Scientist: The target is pyrimidine/purine nucleoside phosphorylase from Synergistota: MNVIKNVDIAVNANVYNDGKVTSRTFWTKEGMKKTIGILLPGRYSFSTDGEEKVEITSGFIEVKIHPSCSWVRYGEGEFYVLPASTSFELQCKEIVEYVCSYSNN

The starting binder is a nanobody, numbered sequentially along its chain: EVQLVESGGGLVKPGGSLRLSCAASGRTRIIHTMAWFRQAPGKEREFVSAISRRGRAIYADSVKGRFTISRDNAKNSLYLQMNSLRAEDTAVYYCAAGHGSRLAIYESNYRYWGQGTLVTVSS

Predicted structure:
Amino acid sequence: MNVIKNVDIAVNANVYNDGKVTSRTFWTKEGMKKTIGILLPGRYSFSTDGEEKVEITSGFIEVKIHPSCSWVRYGEGEFYVLPASTSFELQCKEIVEYVCSYSNN
Amino acid sequence: EVQLVESGGGLVKPGGSLRLSCAASGRTRIIHTMAWFRQAPGKEREFVSAISRRGRAIYADSVKGRFTISRDNAKNSLYLQMNSLRAEDTAVYYCAAGHGSRLAIYESNYRYWGQGTLVTVSS
Repeated sequence: MNVIKNVDIAVNANVYNDGKVTSRTFWTKEGMKKTIGILLPGRYSFSTDGEEKVEITSGFIEVKIHPSCSWVRYGEGEFYVLPASTSFELQCKEIVEYVCSYSNN
Repeated sequence: EVQLVESGGGLVKPGGSLRLSCAASGRTRIIHTMAWFRQAPGKEREFVSAISRRGRAIYADSVKGRFTISRDNAKNSLYLQMNSLRAEDTAVYYCAAGHGSRLAIYESNYRYWGQGTLVTVSS
């Protein structure tokens, strides 16, 4: 079991899509902001504020990043990058777990 | 806790304008996204617009081009400039806020809610 140690963790969750996508914000010892979360099976649309790096820790997810029309599949151990101010879609047929890193303060 | 208080609602003629405000207080540093929702008589509450901390905005199709969302992070305030108002814009308008940095359109995306301000568009 992978463990991220020595973090400050927000007591309240981020909740999206009626609870089907959730995450929890934490800060590493170095002060880096991250979220860790779950997507239930489904299809979801979001837009980023700042740049995000999303590492998949369990399951398989398909990602379509505007303006591309192509879905790309990512599984455990893989990552994708979402540019700032960008719309994207996600879909998955199983529960997906992830850790997201933010490059902006 | 976070408290949200809306103001600026009122009676306006079709084609007119109003500017809504929402003041956030309390633990405002945990707020990332803010949004406006509205509820017309006899209808479900619906998404109007949302804005990120960095100022990226999204809008419901029914209000694009007529409404402008903005925020002042230093004053912890959210605004909605409503132009070219129509009778169907009559509703109670609610300010909402959430922790997550992604913009989204569902009520469940927002943890904190104001009590609403009434906008009536009538001849």

All structures and binding effects here come from computation, not measurement.

What happens to the binder with threonine in place of Arg56, histidine in place of Leu103, asparagine in place of Tyr106 and alanine in place of Ser108?

Colleague: Predicted affinity falls sharply. In the parent sequence, our best design so far, Arg56 hydrogen-bonds to the target's Ser85 and Ser87, Leu103 pairs backbones with its Ser47, Tyr106 rests against its Asn17, and Ser108 bonds to its Asp18. The variant cannot be placed reliably, and no single substitution can take the blame.

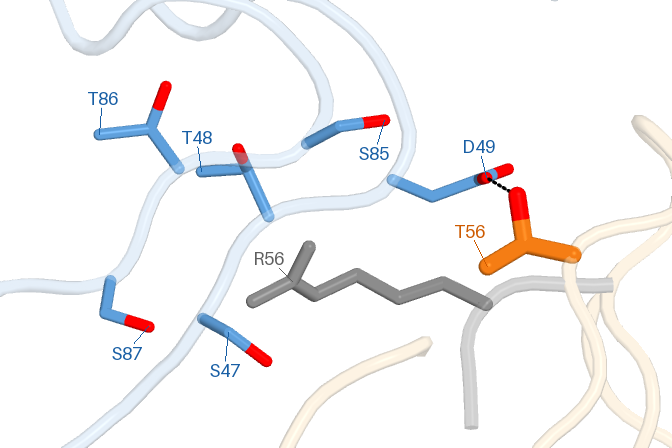
Threonine (orange) in place of binder Arg56 (gray), with target residues including Ser85 and Ser87 in blue. Only one of the repeated predictions is pictured each time, with dashes for its possible hydrogen bonds; the description keeps to bonds found in a majority of the models.

Scientist: What about tryptophan in place of Arg102, leucine in place of Ala104, asparagine in place of Ser108 and phenylalanine in place of Asn109?

Colleague: That variant is far inferior by the score. The original CDR3 residues meet the target's Tyr16, Asp18, Phe46, Glu52 and Phe88. Every replacement is bulkier, so crowding is plausible, but there is no dependable model of the complex to confirm it.

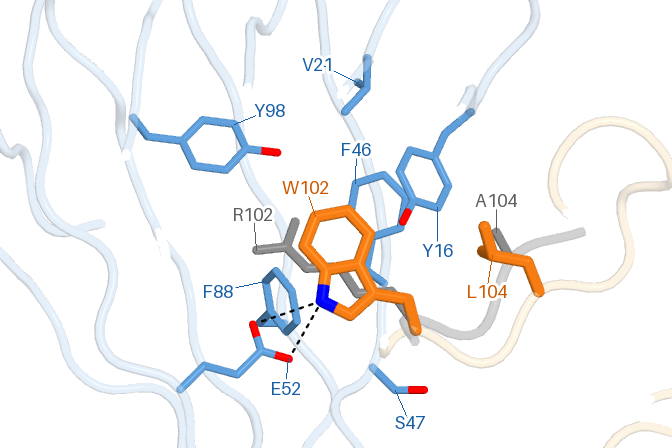
Tryptophan in place of Arg102 and leucine in place of Ala104, near target Tyr16, Phe46 and Phe88.

Scientist: And phenylalanine in place of Tyr110?

Colleague: It is predicted to be harmful. The substitution removes only a hydroxyl from a residue with no consistent target contact. The variant's binding position is uncertain, and the contacts leave the loss unexplained.

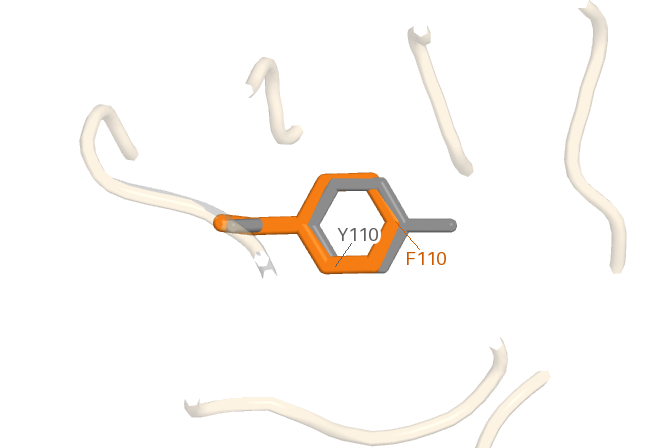
Phenylalanine in place of Tyr110, laid onto the parent's pose, with no target residue close enough to draw.

Scientist: How does isoleucine in place of Leu103 fare?

Colleague: Predicted affinity falls. Leu103 lies against target Ser47, and their backbones share a hydrogen bond. Isoleucine branches closer to the backbone, which might disturb that pairing in this parent sequence, though its own contacts cannot be established.

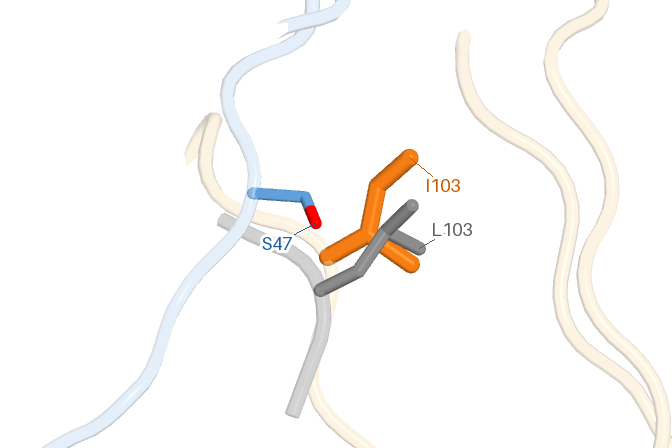
Isoleucine in place of Leu103, beside target Ser47.

Scientist: What does lysine in place of Arg102 do?

Colleague: It is predicted to diminish binding greatly. Arg102 forms a salt bridge with target Glu52, lies against Tyr16, Phe46 and Phe88, and bonds to Tyr16 through its backbone. Lysine yields no trustworthy pose, so a positive charge alone appears insufficient here.

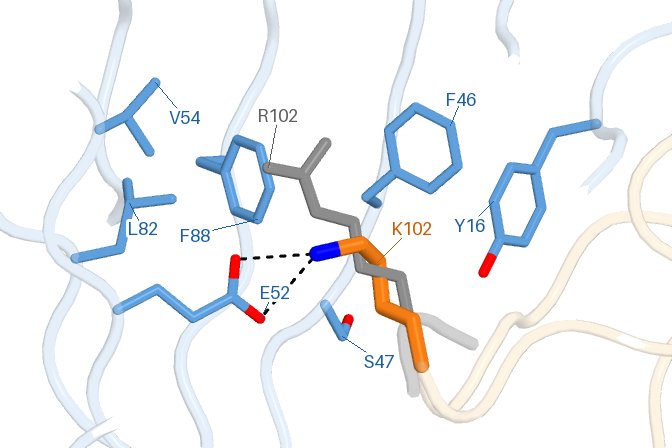
Lysine in place of Arg102, among target Tyr16, Phe46, Glu52 and Phe88.

Scientist: Suppose we have aspartate in place of His99, asparagine in place of Ser101, leucine in place of Arg102 and serine in place of Asn109?

Colleague: Together they are predicted to be very harmful. In the parent sequence, His99 touches target Asn12 and bonds to the backbone of Ala13, while the other three all engage target Tyr16. The new arrangement is unresolved, and this variant cannot separate their effects.

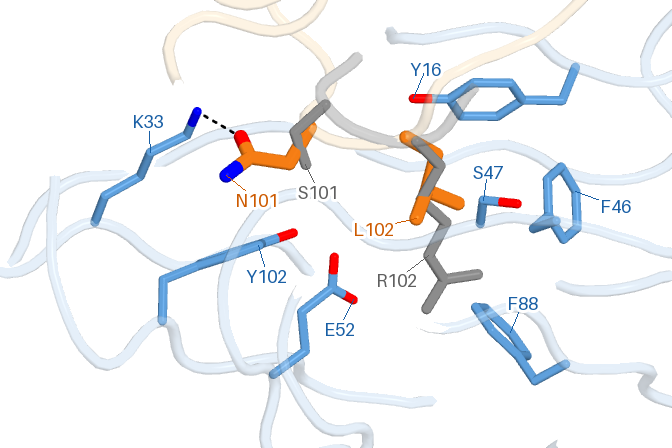
Leucine in place of Arg102 and asparagine in place of Ser101, near target Tyr16, Lys33 and Glu52.

Scientist: And tryptophan in place of Asn109?

Colleague: It is inferior by the score. Asn109 sits against target Tyr16. The large indole may not fit that space, although the model is too uncertain to show where it goes.

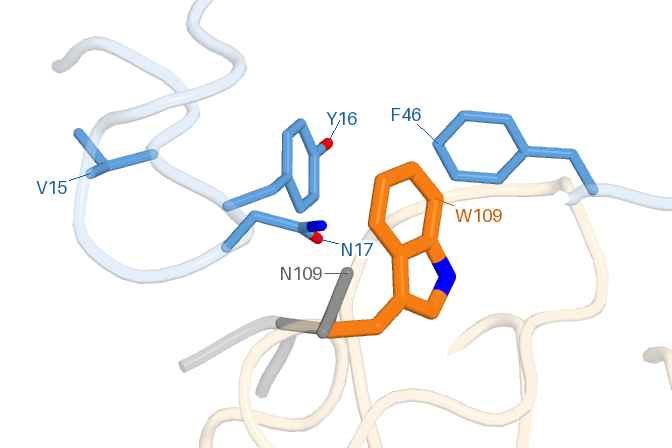
Tryptophan in place of Asn109, near target Val15, Tyr16 and Asn17.

Scientist: What comes of asparagine in place of His32, aspartate in place of His99, serine in place of Asn109 and phenylalanine in place of Tyr110?

Colleague: Predicted affinity falls steeply, and the starting design remains the parent sequence. There, His32 in CDR1 hydrogen-bonds to target Asp49, while His99 and Asn109 meet the target's Asn12, Ala13 and Tyr16. No clear binding mode emerges for the variant. The Tyr110 substitution, unfavorable alone, may contribute.

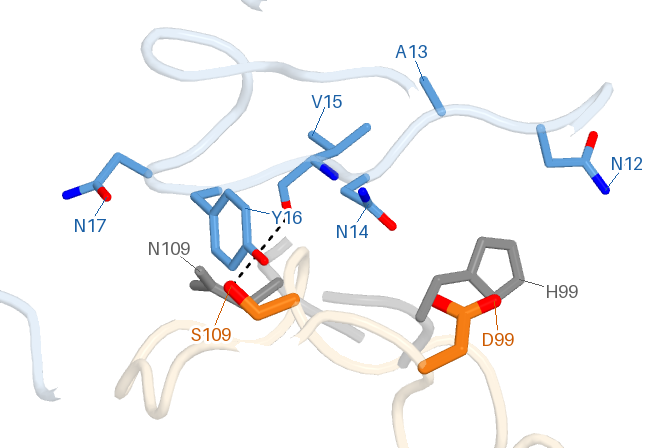
Serine in place of Asn109 and aspartate in place of His99, along target Asn12 through Asn17.

Scientist: What about leucine in place of Arg102 by itself?

Colleague: Predicted affinity rises, and this becomes the parent sequence. Leucine gives up the salt bridge to target Glu52 but keeps the backbone bond to Tyr16 and the packing against Tyr16, Phe46 and Phe88, adding Thr48. This largely aromatic patch seems to suit a compact hydrophobic side chain better than a charged one. The same substitution appears in an earlier losing group, so a group's result can hide a useful member.

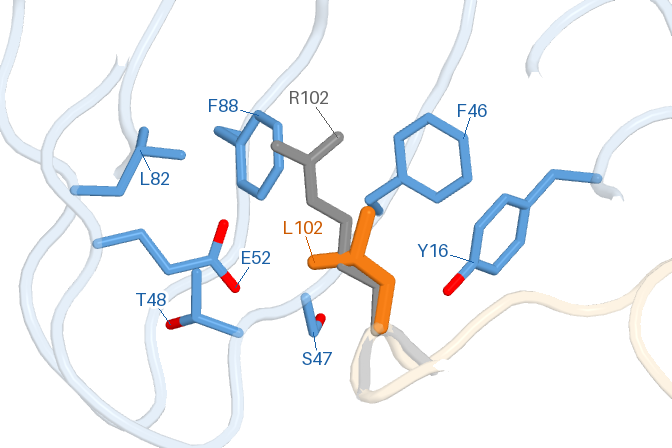
Leucine in place of Arg102, among target Tyr16, Phe46, Thr48 and Phe88.

Scientist: From there, what of glycine in place of Ser52, tyrosine in place of Arg56, isoleucine in place of Leu103 and threonine in place of Ala104?

Colleague: The set is predicted to boost binding, and all four are carried forward. Gly52 loses serine's hydrogen bond to target Asp49 and only grazes it. Tyr56 keeps arginine's packing against target Ser47 and Ser85, loses the bonds to Ser85 and Ser87, and bonds to Asp49 through its backbone. Ile103 preserves the pairing with target Ser47 and also reaches Asp49, while Thr104 stays against target Phe46. Elsewhere, binder Asn109 gains a bond to the backbone of target Asn17, and binder His32 stops packing against Asp49.

No one substitution earns the credit. Isoleucine alone is unfavorable in the starting design, so either its surroundings matter or the others outweigh it.

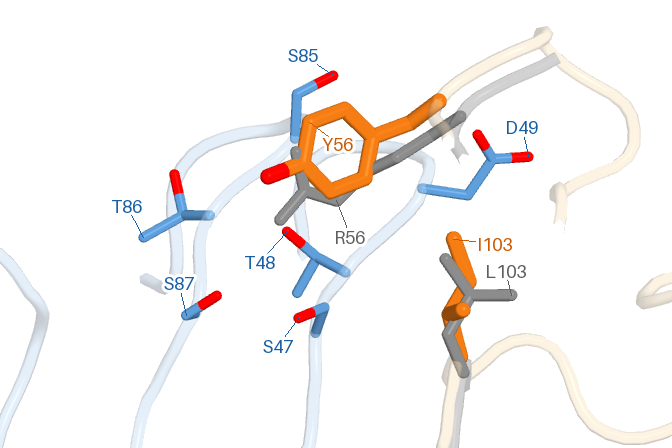
Tyrosine in place of Arg56 and isoleucine in place of Leu103, near target Ser47, Asp49 and Ser85.

Scientist: How about arginine in place of Ser108?

Colleague: It is predicted to be very harmful. Ser108 hydrogen-bonds to both the backbone and the side chain of target Asp18. Arginine could in principle pair with that acid, but the variant has no reliable placement. This close approach probably needs a short side chain.

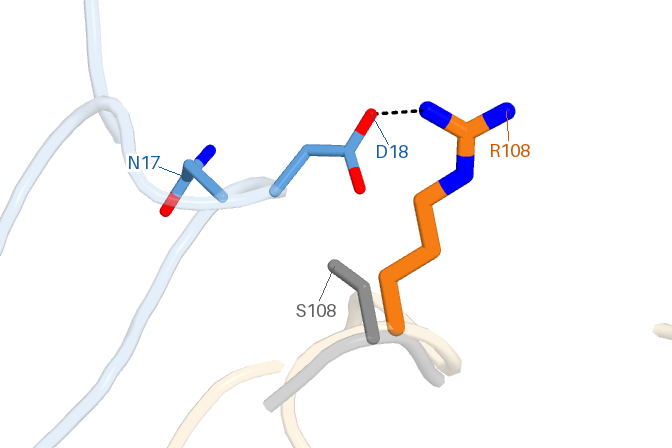
Arginine in place of Ser108, beside target Asn17 and Asp18.

Scientist: And tyrosine in place of the binder's Leu102?

Colleague: Predicted affinity falls. Tyrosine retains the contacts with target Tyr16, Phe46 and Phe88 and adds a hydrogen bond to Glu52. However, it loses target Thr48, and binder Thr104 comes away from Phe46. The new bond apparently does not repay the altered packing.

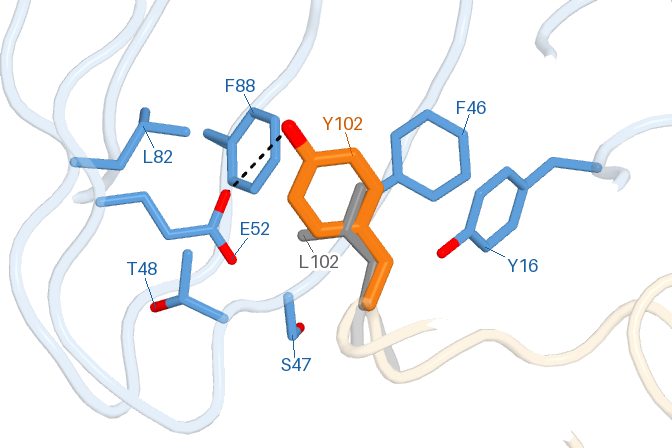
Tyrosine in place of Leu102, among target Phe46, Thr48, Glu52 and Phe88.

Scientist: What happens with threonine in place of Arg54, aspartate in place of Tyr56, glutamine in place of Gly100 and histidine in place of Ser108?

Colleague: The variant is far inferior by the score. Arg54 and Tyr56 both offer backbone bonds to target Asp49, Gly100 skims its Asn14 and Tyr16, and Ser108 holds its Asp18. A new carboxylate near Asp49 could be repelled, but with several substitutions and no credible pose, that is conjecture.

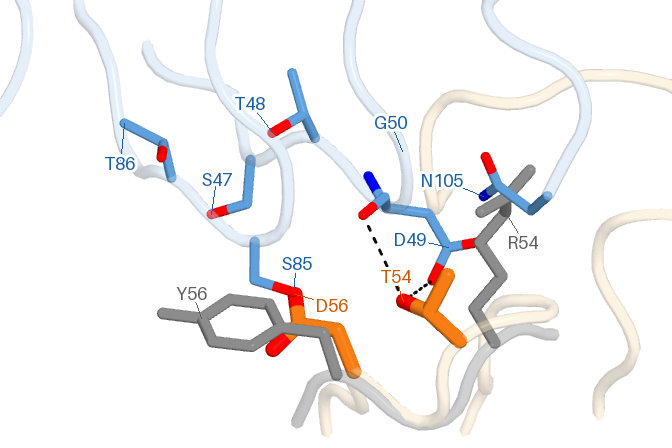
Threonine in place of Arg54 and aspartate in place of Tyr56, near target Asp49, Gly50 and Ser85.

Scientist: What does tyrosine in place of Ile58 do?

Colleague: It is predicted to diminish binding. Ile58 only brushes target Ser47, and tyrosine makes similarly faint contact with Ser47 and Ser87. Meanwhile, binder Ser108 loses its bond to the backbone of target Asp18, so the cost may be indirect.

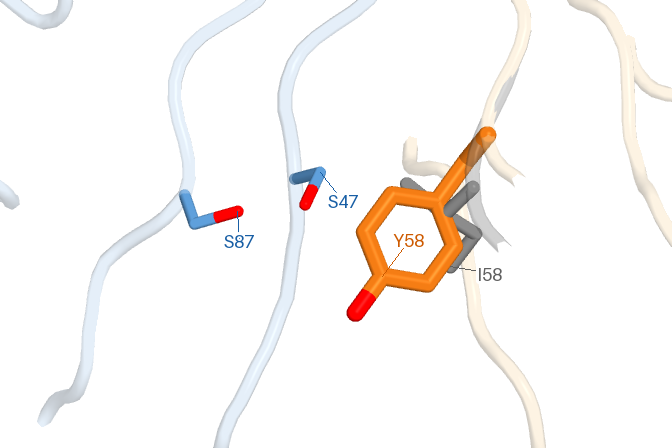
Tyrosine in place of Ile58, near target Ser47 and Ser87.

Scientist: And serine in place of Asn109 alone?

Colleague: It is superior by the score and joins the parent sequence. Like asparagine, serine rests against target Tyr16 and bonds to the backbone of Asn17, while binder Ser108 loses its bond to the side chain of target Asp18. Those contacts do not explain the gain, though a preference for small residues would also fit the tryptophan result.

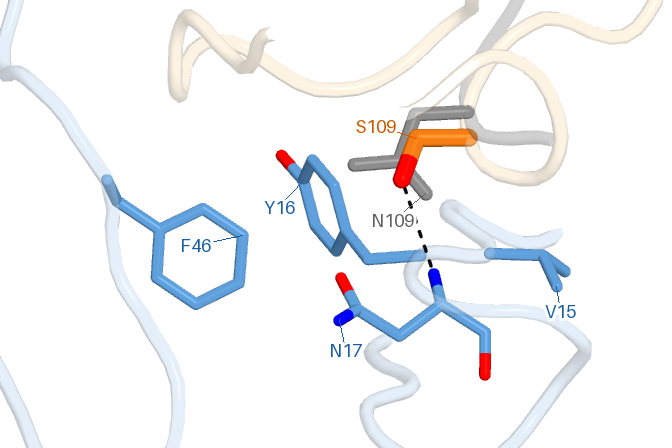
Serine in place of Asn109, beside target Tyr16 and Asn17.

Scientist: How does methionine in place of Gly100 fare?

Colleague: Predicted affinity falls sharply. Methionine packs against target Asn14 and Tyr16, which glycine hardly reaches, and its neighbors rearrange. Binder His99 trades packing on target Asn12 for a bond to Asn14, Ser109 switches its bond from the target's Asn17 backbone to that of Val15, and Ser108 regains its bond to the Asp18 side chain. Despite the added contacts, the loop may need glycine's small size or backbone freedom.

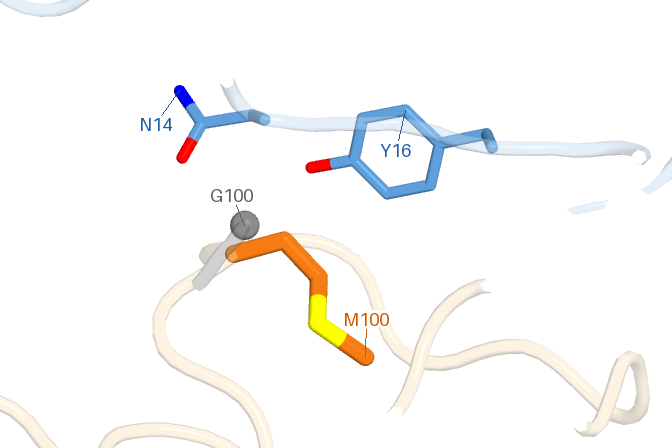
Methionine in place of Gly100, beside target Asn14 and Tyr16.

Scientist: What about asparagine in place of Ser101?

Colleague: It is predicted to be harmless but no real improvement, so serine stays. Both use their backbone to bond to target Tyr16. Asparagine exchanges serine's bond to target Glu52 for bonds to the target's Lys33 and Tyr102, also leaning on that tyrosine. The trade appears roughly even.

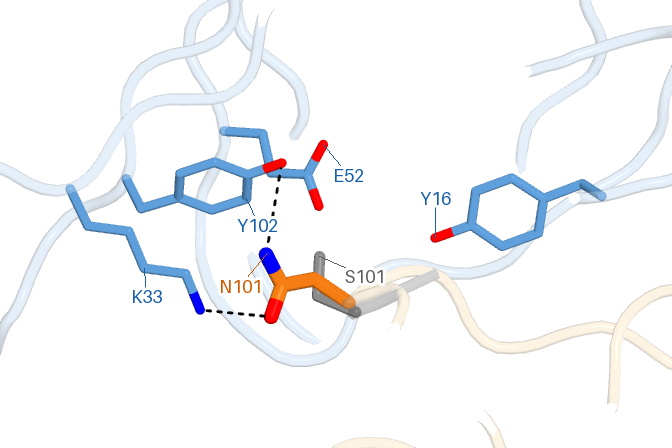
Asparagine in place of Ser101, among target Tyr16, Lys33, Glu52 and Tyr102.

Scientist: And aspartate in place of Tyr106?

Colleague: That is predicted to be helpful, and it is kept. In the current parent sequence, Tyr106 makes only glancing contact with target Asn17 and Ser45. Aspartate settles against Asn17 and hydrogen-bonds to its backbone, suggesting that a short acceptor fits here better than a large ring.

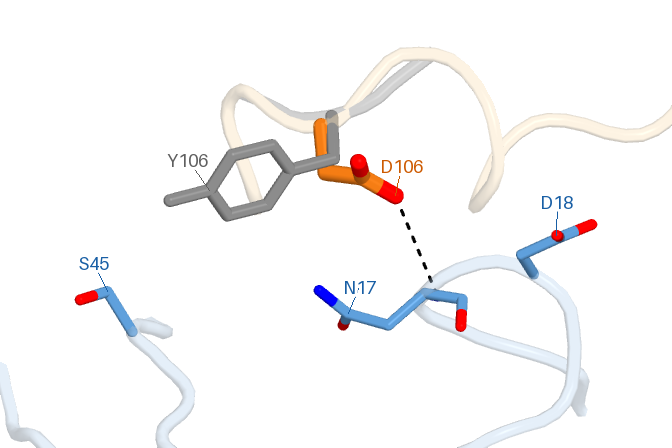
Aspartate in place of Tyr106, near target Asn17, Asp18 and Ser45.

Scientist: What comes of lysine in place of Gly52, valine in place of Ile58, asparagine in place of Asp106 and leucine in place of Arg111?

Colleague: They are predicted to diminish binding greatly. Asp106 has its bond to target Asn17, whereas the others just skim the target: Gly52 at Asp49, Ile58 at Ser47, and Arg111 at Asn12, Ala13 and Val15. Lysine might crowd the space beside Asp49, but the variant's geometry is uncertain and no cause is isolated.

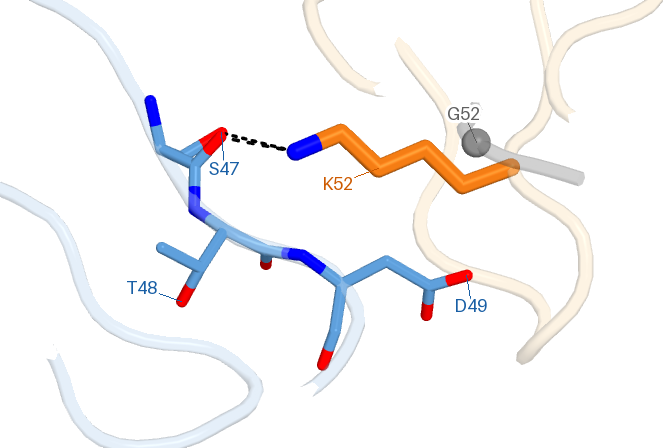
Lysine in place of Gly52, near target Ser47, Thr48 and Asp49.

Scientist: Which design is best overall?

Colleague: The variant that introduces Asp106, which is far superior to the start by the score: EVQLVESGGGLVKPGGSLRLSCAASGRTRIIHTMAWFRQAPGKEREFVSAIGRRGYAIYADSVKGRFTISRDNAKNSLYLQMNSLRAEDTAVYYCAAGHGSLITIDESSYRYWGQGTLVTVSS

It carries Gly52, Tyr56, Leu102, Ile103, Thr104, Asp106 and Ser109, and its interface is modelled with confidence.

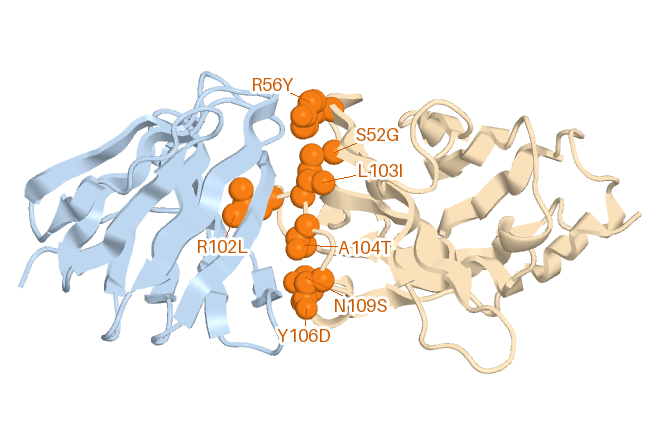
The whole final complex, with the target pale blue, the binder pale orange and side chains that differ from the start as orange spheres.

Scientist: So what does this target want from a binder?

Colleague: The predictions favor a compact hydrophobic residue at binder position 102, with leucine against the target's Tyr16, Phe46, Thr48 and Phe88. Beside it, Ile103 pairs backbones with target Ser47, and Thr104 covers Phe46. In CDR2, the backbones of Arg53, Arg54 and Tyr56 bond to target Asp49. The side chains at 52, 56, 103 and 104 are supported only as a set.

Along the target's Tyr16 to Asp18, the predictions favor short polar residues: aspartate at 106 and serine at 108 and 109. Binder His99 holds the target's Asn12 and Ala13, and position 101 accepts serine or asparagine. They also favor keeping Gly100, Ile58 and Tyr110, however little these touch the target. They argue against lysine or tyrosine at 102 and against bulk at 100, 108 or 109, even where a larger residue offers more contact or a complementary charge.